# Exploring a minibinder against the ATP synthase epsilon chain

The target was the ATP synthase epsilon chain from Planctomycetota.

Target sequence: MAKSFRCRLVTPTASVFDEAVAYASIPAWDGLFGVLPGRAPILARMGAGELRVDFPDSSKGEGGSRSYFVEGGFVQMAGEQLTVLAERATPAEQLSATDAQKELDALMARSIPDGAKDRQAQVDRLNRDRQCARQKIALARAQKGI

Starting minibinder: SPKKKISKEELSSAVEFLLEMSRKSNSEETRKVMEKFLETLEKNFDISDAILIWLKTGISANQ

Co-folded model of the target and the binder:
Amino acid sequence: MAKSFRCRLVTPTASVFDEAVAYASIPAWDGLFGVLPGRAPILARMGAGELRVDFPDSSKGEGGSRSYFVEGGFVQMAGEQLTVLAERATPAEQLSATDAQKELDALMARSIPDGAKDRQAQVDRLNRDRQCARQKIALARAQKGI
Amino acid sequence: SPKKKISKEELSSAVEFLLEMSRKSNSEETRKVMEKFLETLEKNFDISDAILIWLKTGISANQ
């Protein structure tokens, strides 16, 4: 029998998601990591990206999944509960590929001045923001193909 | 259960985020989740002094 754990996704203004899940994929600052039931306690800083949860399977394998695009925050796993505190969270099916493309276009037009303080860090931030927008576009498009 | 050490940088980042999230919050439900998040963090990590400061600041700001 498959086990599950409670997953909560909360922003400053809403409790966005609160369900039992079998698996969660977390967009941590330094990459994706997965959470299964029985995971040791963790605290991780999130970057921006897709939070995906998989529901427990049925006799037909119809567990399904749900995705959110999250931006910023922290995640904690403990006591068979995963808590995700996000600055922003958007259901994947509500993403606009057109709006995300406009965001990417604006980011691609930016540059960091040669004399900027901590220039390499600012360049790295800009590149991460560009990749974030690309991920948002990709996630938005994937919803149309389901 | 043994507590995991948190670096001062990780703790500072988490506390700053939680304080900002609390300031932006307009929902008692979300504030309770944030309070529980911090309580759970204390149970599993060595952060007691930072928790006291955060709770005091967050609660006072919303009363």

Every structure here, and every verdict on binding, was computed rather than measured.

## 1. M21L and F37I

The starting design was the first reference, the design to beat. Its M21, in helix 1, touched target V10, T11, P12 and L85. Its F37, in helix 2, lay against target L43, F74, V75, Q76, T83 and L85.

In our computational screen, M21L with F37I was predicted to weaken binding. No reliable bound structure emerged, and neither substitution could be blamed individually.

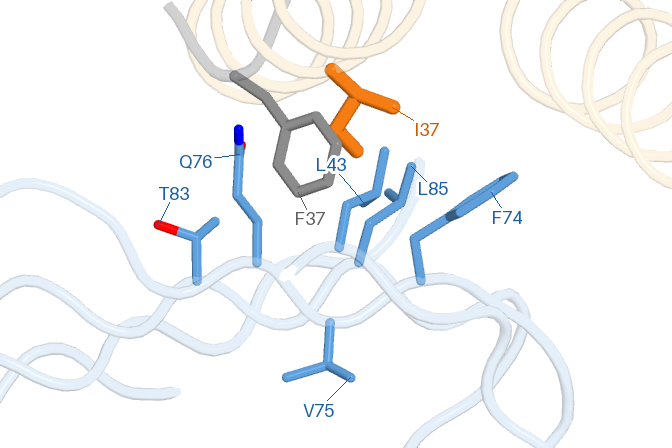
F37I near target L43, F74 and L85, with the old side chain gray, the new one orange and target residues blue. The close-ups each come from a single predicted structure, whose polar contacts are dashed; the text goes by what most predictions agree on, which may be fewer bonds.

## 2. F37H

This variant changed only binder F37, whose ring rested on those largely nonpolar target strands. Consider F37H, which was predicted to worsen binding sharply. The binder could not be placed with confidence. Histidine's smaller, polar ring probably suited this greasy surface poorly.

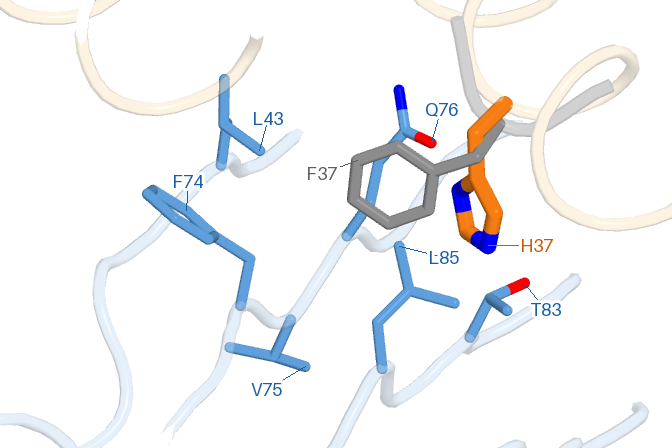
F37H beside target L43, V75, Q76 and L85.

## 3. E29H and F37Y

In helix 2, histidine replaced E29, which touched target S15, and F37 gained a hydroxyl. The modelled outcome of E29H with F37Y was a greatly destabilized complex, with no dependable pose. Burying the hydroxyl may have been costly, though E29H could also have contributed.

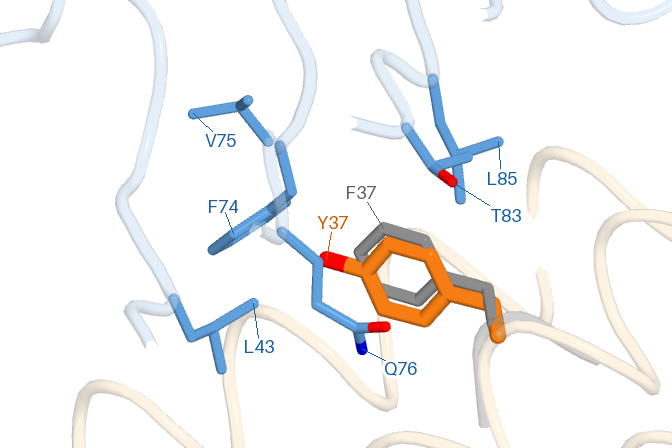
F37Y among target L43, Q76, T83 and L85.

## 4. A14S and F17D

In helix 1, binder A14 touched target F74, while F17 met target G73, F74, L85 and E87. The A14S/F17D variant's predicted binding fell far below the reference's, and its placement was uncertain. Aspartate plausibly gave up nonpolar packing and put a negative charge near target E87, but its effect was not isolated.

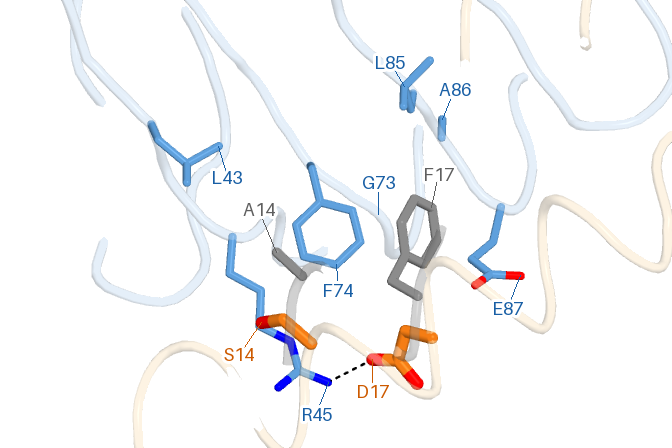
F17D and A14S near target F74, L85 and E87.

## 5. S13L

Binder S13, in helix 1, only grazed target F74. In our screen, S13L was predicted to strengthen binding, and this variant became the reference.

Leucine packed against target R45 and F74, probably covering nonpolar surface beyond serine's reach. Elsewhere, binder E29 gained a hydrogen bond to target S15, T30 moved its hydrogen bond from the backbone of target P12 to that of T11, and F37 lost touch with target F74.

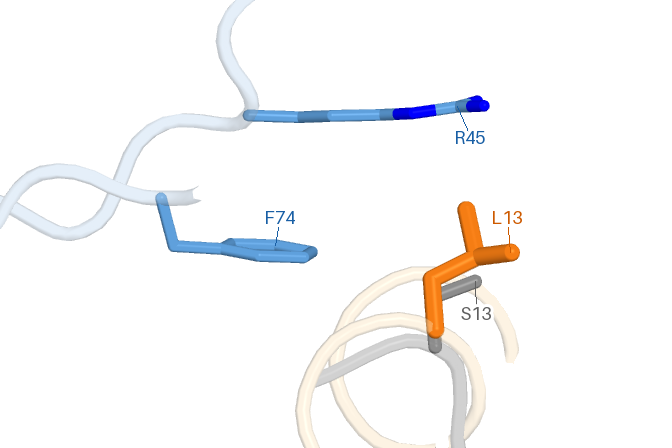
S13L alongside target R45 and F74.

## 6. S25T and V33T

Binder S25, in the loop between the helices, hydrogen-bonded to the backbone of target P12, while V33 in helix 2 touched target V10. Consider S25T with V33T, which improved computed binding. Both were carried forward.

T25 kept the P12 bond, and T33 added a hydrogen bond to target R8 while still touching V10. Binder N26 gained a backbone-to-backbone bond with target P12, and M34 reached target L85. The added hydrogen bonds may have helped, but the credit belonged to the pair.

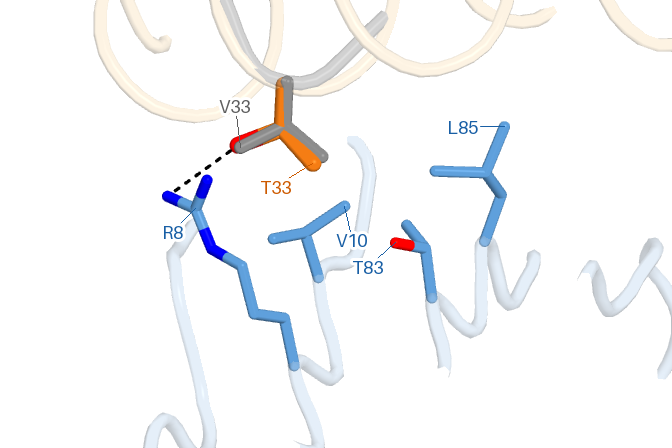
V33T beside target R8 and V10.

## 7. T33I

Binder T33 now touched target V10 and R8, hydrogen-bonding to the latter. The predicted outcome of T33I was a less stable complex.

Isoleucine kept both neighbors but lost the bond, and binder N26 and T30 lost their bonds to the target backbone. Its extra bulk may have nudged the adjoining loop out of place.

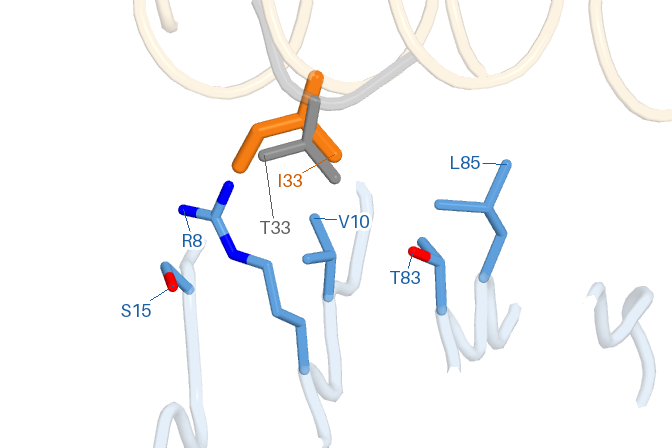
T33I with target R8, V10 and S15.

## 8. K24R

Binder K24, at the end of helix 1, touched target P12 and formed a salt bridge with target E87. The K24R variant's modelled binding underperformed the reference's.

Arginine preserved both interactions, although binder L13 slipped off target F74. The local contacts did not explain the decline.

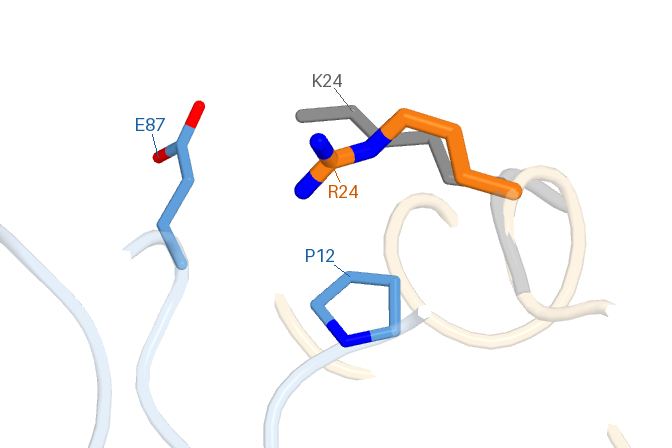
K24R near target P12 and E87.

## 9. F17Q and F45L

Binder F17 covered the patch around target F74, while F45, in the loop after helix 2, met target P41, I42, L43 and Q76. In our screen, F17Q with F45L was predicted to weaken binding greatly.

No trustworthy pose resulted. Losing two aromatic rings probably removed important packing, in unknown shares.

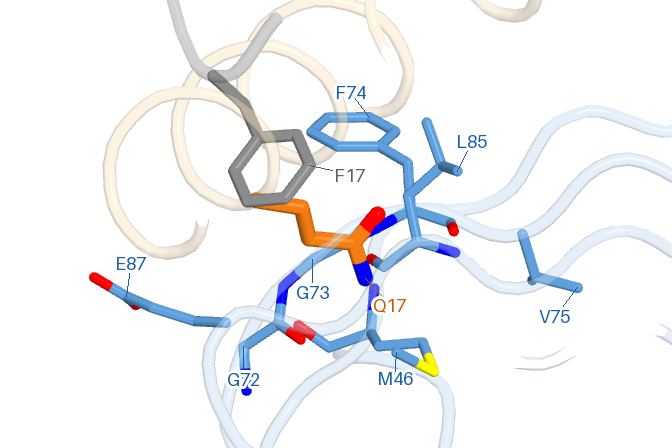
F17Q overlaid on the earlier design's pose, near target G73, F74, L85 and E87.

## 10. T30Y

Binder T30, in helix 2, touched target V10 and hydrogen-bonded to the backbone of target T11. Consider T30Y, which made predicted binding much worse.

Tyrosine lost that bond and spread over target V10, T11, P12 and L85, while binder M21 lost V10, T11 and L85. The ring apparently crowded out its own neighbor, and a new salt bridge between binder E29 and target R8 did not compensate.

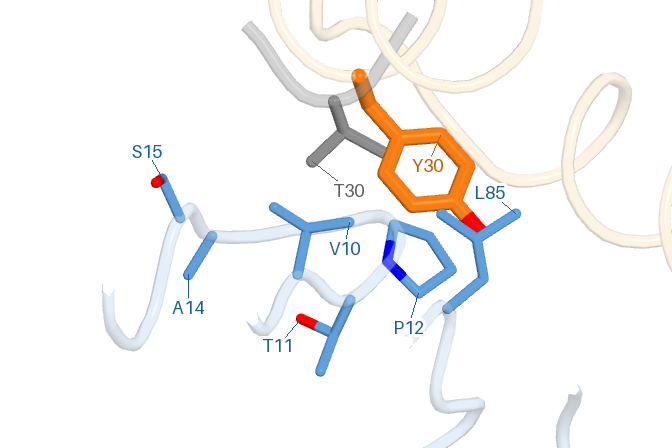
T30Y against target V10, T11, P12 and L85.

## 11. A14L

Binder A14 offered target F74 just a methyl group. The computed outcome of A14L was a more stable complex, making this variant the reference.

Leucine also rested on F74, while binder L13 gave up that contact. The larger nonpolar side chain probably covered the ring more fully.

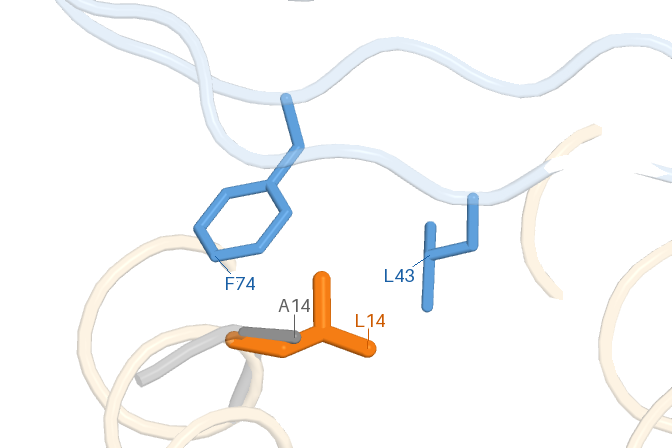
A14L beside target L43 and F74.

## 12. K24R and L41M

Binder K24 touched target P12. L41, in helix 2, lay against target L43 and Q76, and its backbone hydrogen-bonded to Q76. The K24R/L41M variant's predicted binding trailed the reference's.

Arginine formed a salt bridge with target E87. Methionine kept L43 and the backbone bond but stopped packing against Q76, and binder K4 lost its hold on target P41. Since K24R had already fared worse alone, methionine's role was unclear.

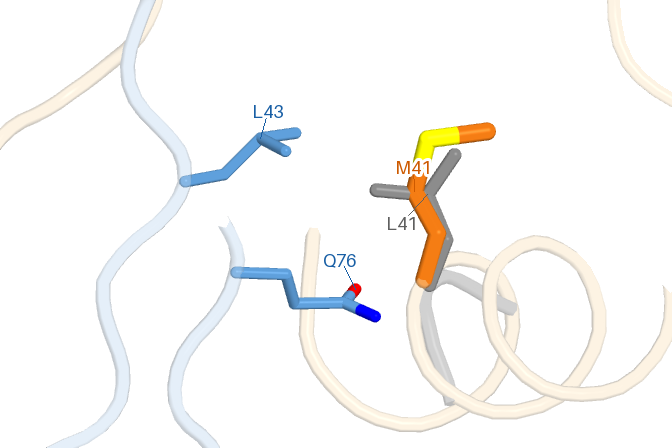
L41M next to target L43 and Q76.

## 13. L14K

Binder L14 sat against target F74. In our screen, L14K was predicted to weaken binding severely, leaving no convincing bound arrangement. Given leucine's advantage over alanine, this position probably needed nonpolar bulk and tolerated a charge poorly.

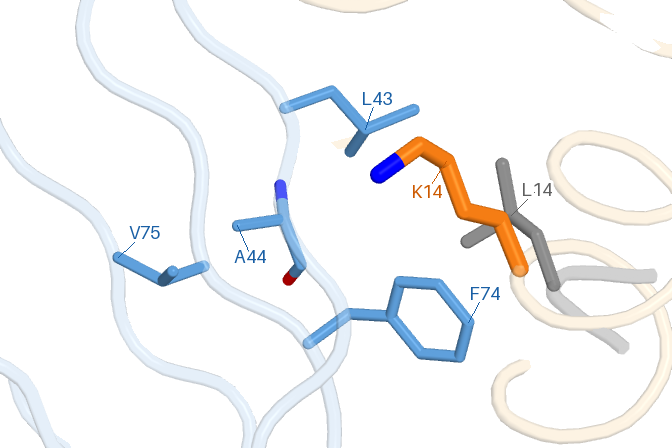
L14K overlaid on the earlier design's pose, near target L43 and F74.

## 14. L13N and L41F

Binder L13 leaned on target R45, and L41 on target L43 and Q76. Consider L13N with L41F, which worsened modelled binding.

Asparagine only brushed target R45 and F74. Phenylalanine retained the backbone bond to Q76 without leucine's packing, and binder I6 lost target L43. Poorer packing at either site could have explained the result.

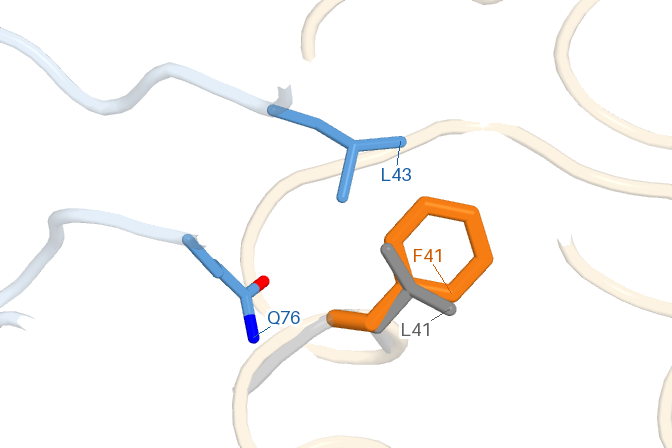
L41F near target L43 and Q76.

## 15. F37M

In this reference, binder F37 contacted target L43, V75, Q76, T83 and L85. The predicted outcome of F37M was a strongly destabilized complex.

Methionine kept the backbone hydrogen bond to Q76 but lost L43 and V75, and binder L41 came away from Q76. Being nonpolar was apparently insufficient without the breadth of the phenyl ring.

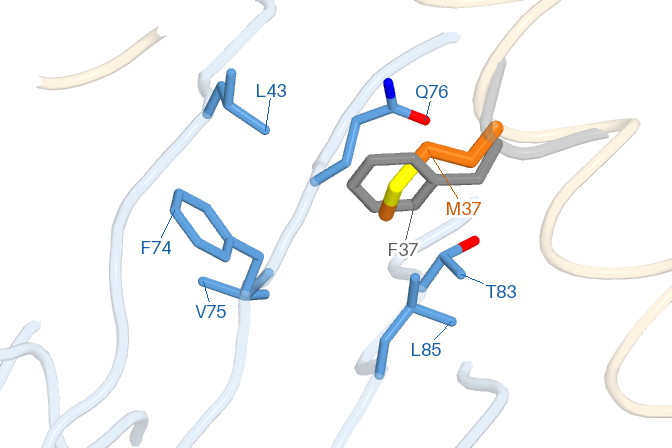
F37M among target L43, V75, Q76 and L85.

## 16. E29D

Binder E29 touched target S15. The E29D variant's computed binding roughly paralleled the reference's, and the substitution was not kept. Aspartate still reached S15, suggesting that the acid's length mattered little.

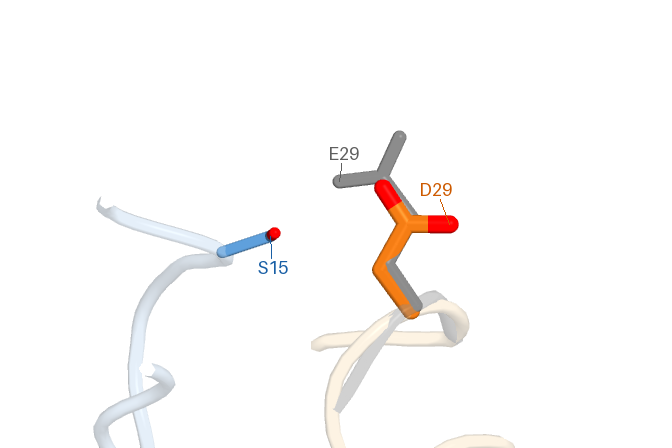
E29D beside target S15.

## 17. F17M

Binder F17 lay across target G73, F74, L85 and E87. In our screen, F17M was predicted to weaken binding substantially.

Methionine retained all but E87, and binder L13 regained target F74. These modest shifts hardly explained so large a drop, though the flat, rigid ring may have fitted more snugly.

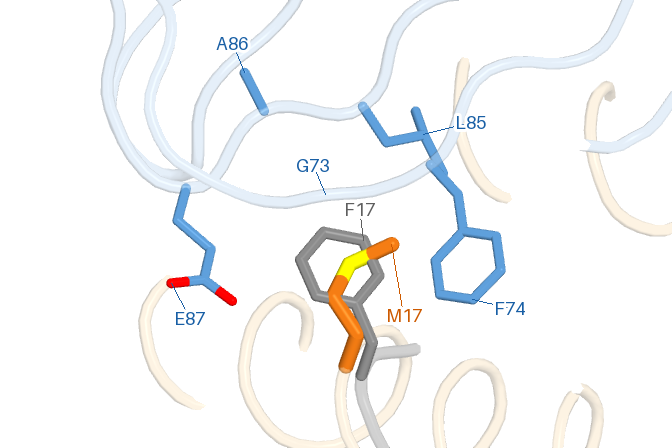
F17M with target G73, F74, L85 and E87.

## 18. T33V and K36H

By now, binder T33 touched only target V10, and K36, also in helix 2, had no consistent partner. Consider T33V with K36H, which left predicted binding about the same. Neither was adopted.

Valine kept V10, and histidine hydrogen-bonded to target Q81. Both substitutions may have been neutral, or their effects may have cancelled.

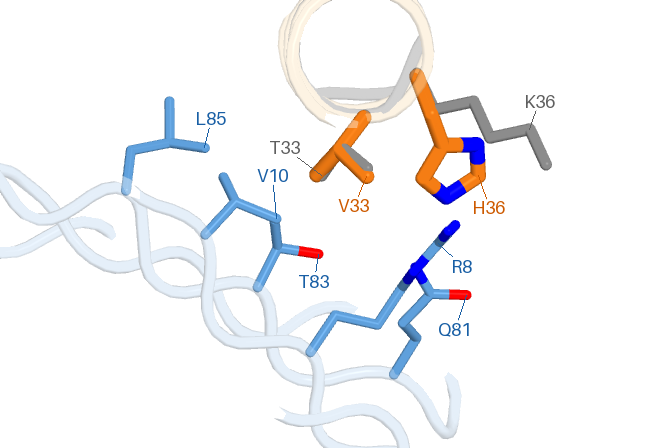
T33V and K36H near target R8, V10 and Q81.

## What this target wants from a binder

The best design was variant 11, carrying S13L, A14L, S25T and V33T. It was predicted to bind far better than the starting design, with a confidently modelled interface.

Final sequence: SPKKKISKEELSLLVEFLLEMSRKTNSEETRKTMEKFLETLEKNFDISDAILIWLKTGISANQ

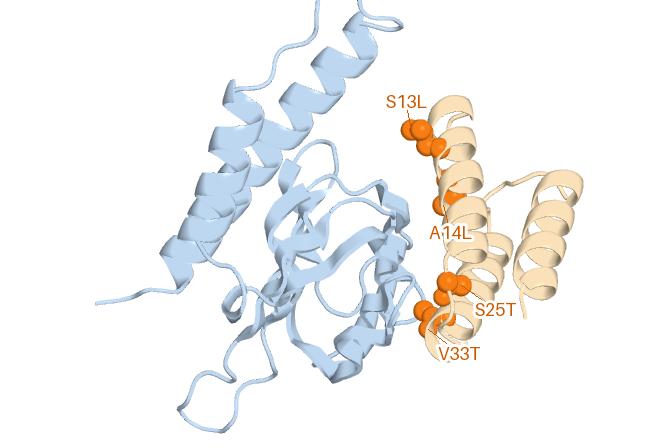
The final complex, with the target pale blue, the binder pale orange and side chains that differ from the start as orange spheres.

The predictions favored phenylalanine at binder position 17, over target G73, F74 and L85, and at 37, over target L43, V75 and L85. Even methionine was a poor replacement for either. They also favored leucines at 13 and 14, against target R45 and F74. Binder M21, L41 and F45 extended this nonpolar face, although none was changed alone.

Around target V10 to P12, the predictions favored compact side chains: threonines at binder positions 25 and 30 bonded to the target backbone, and 33 accommodated threonine or valine. Position 29 accepted either acidic residue.

The models argued against polar replacements for the two phenylalanines, lysine at 14, arginine at 24, a bulky ring at 30 and isoleucine at 33.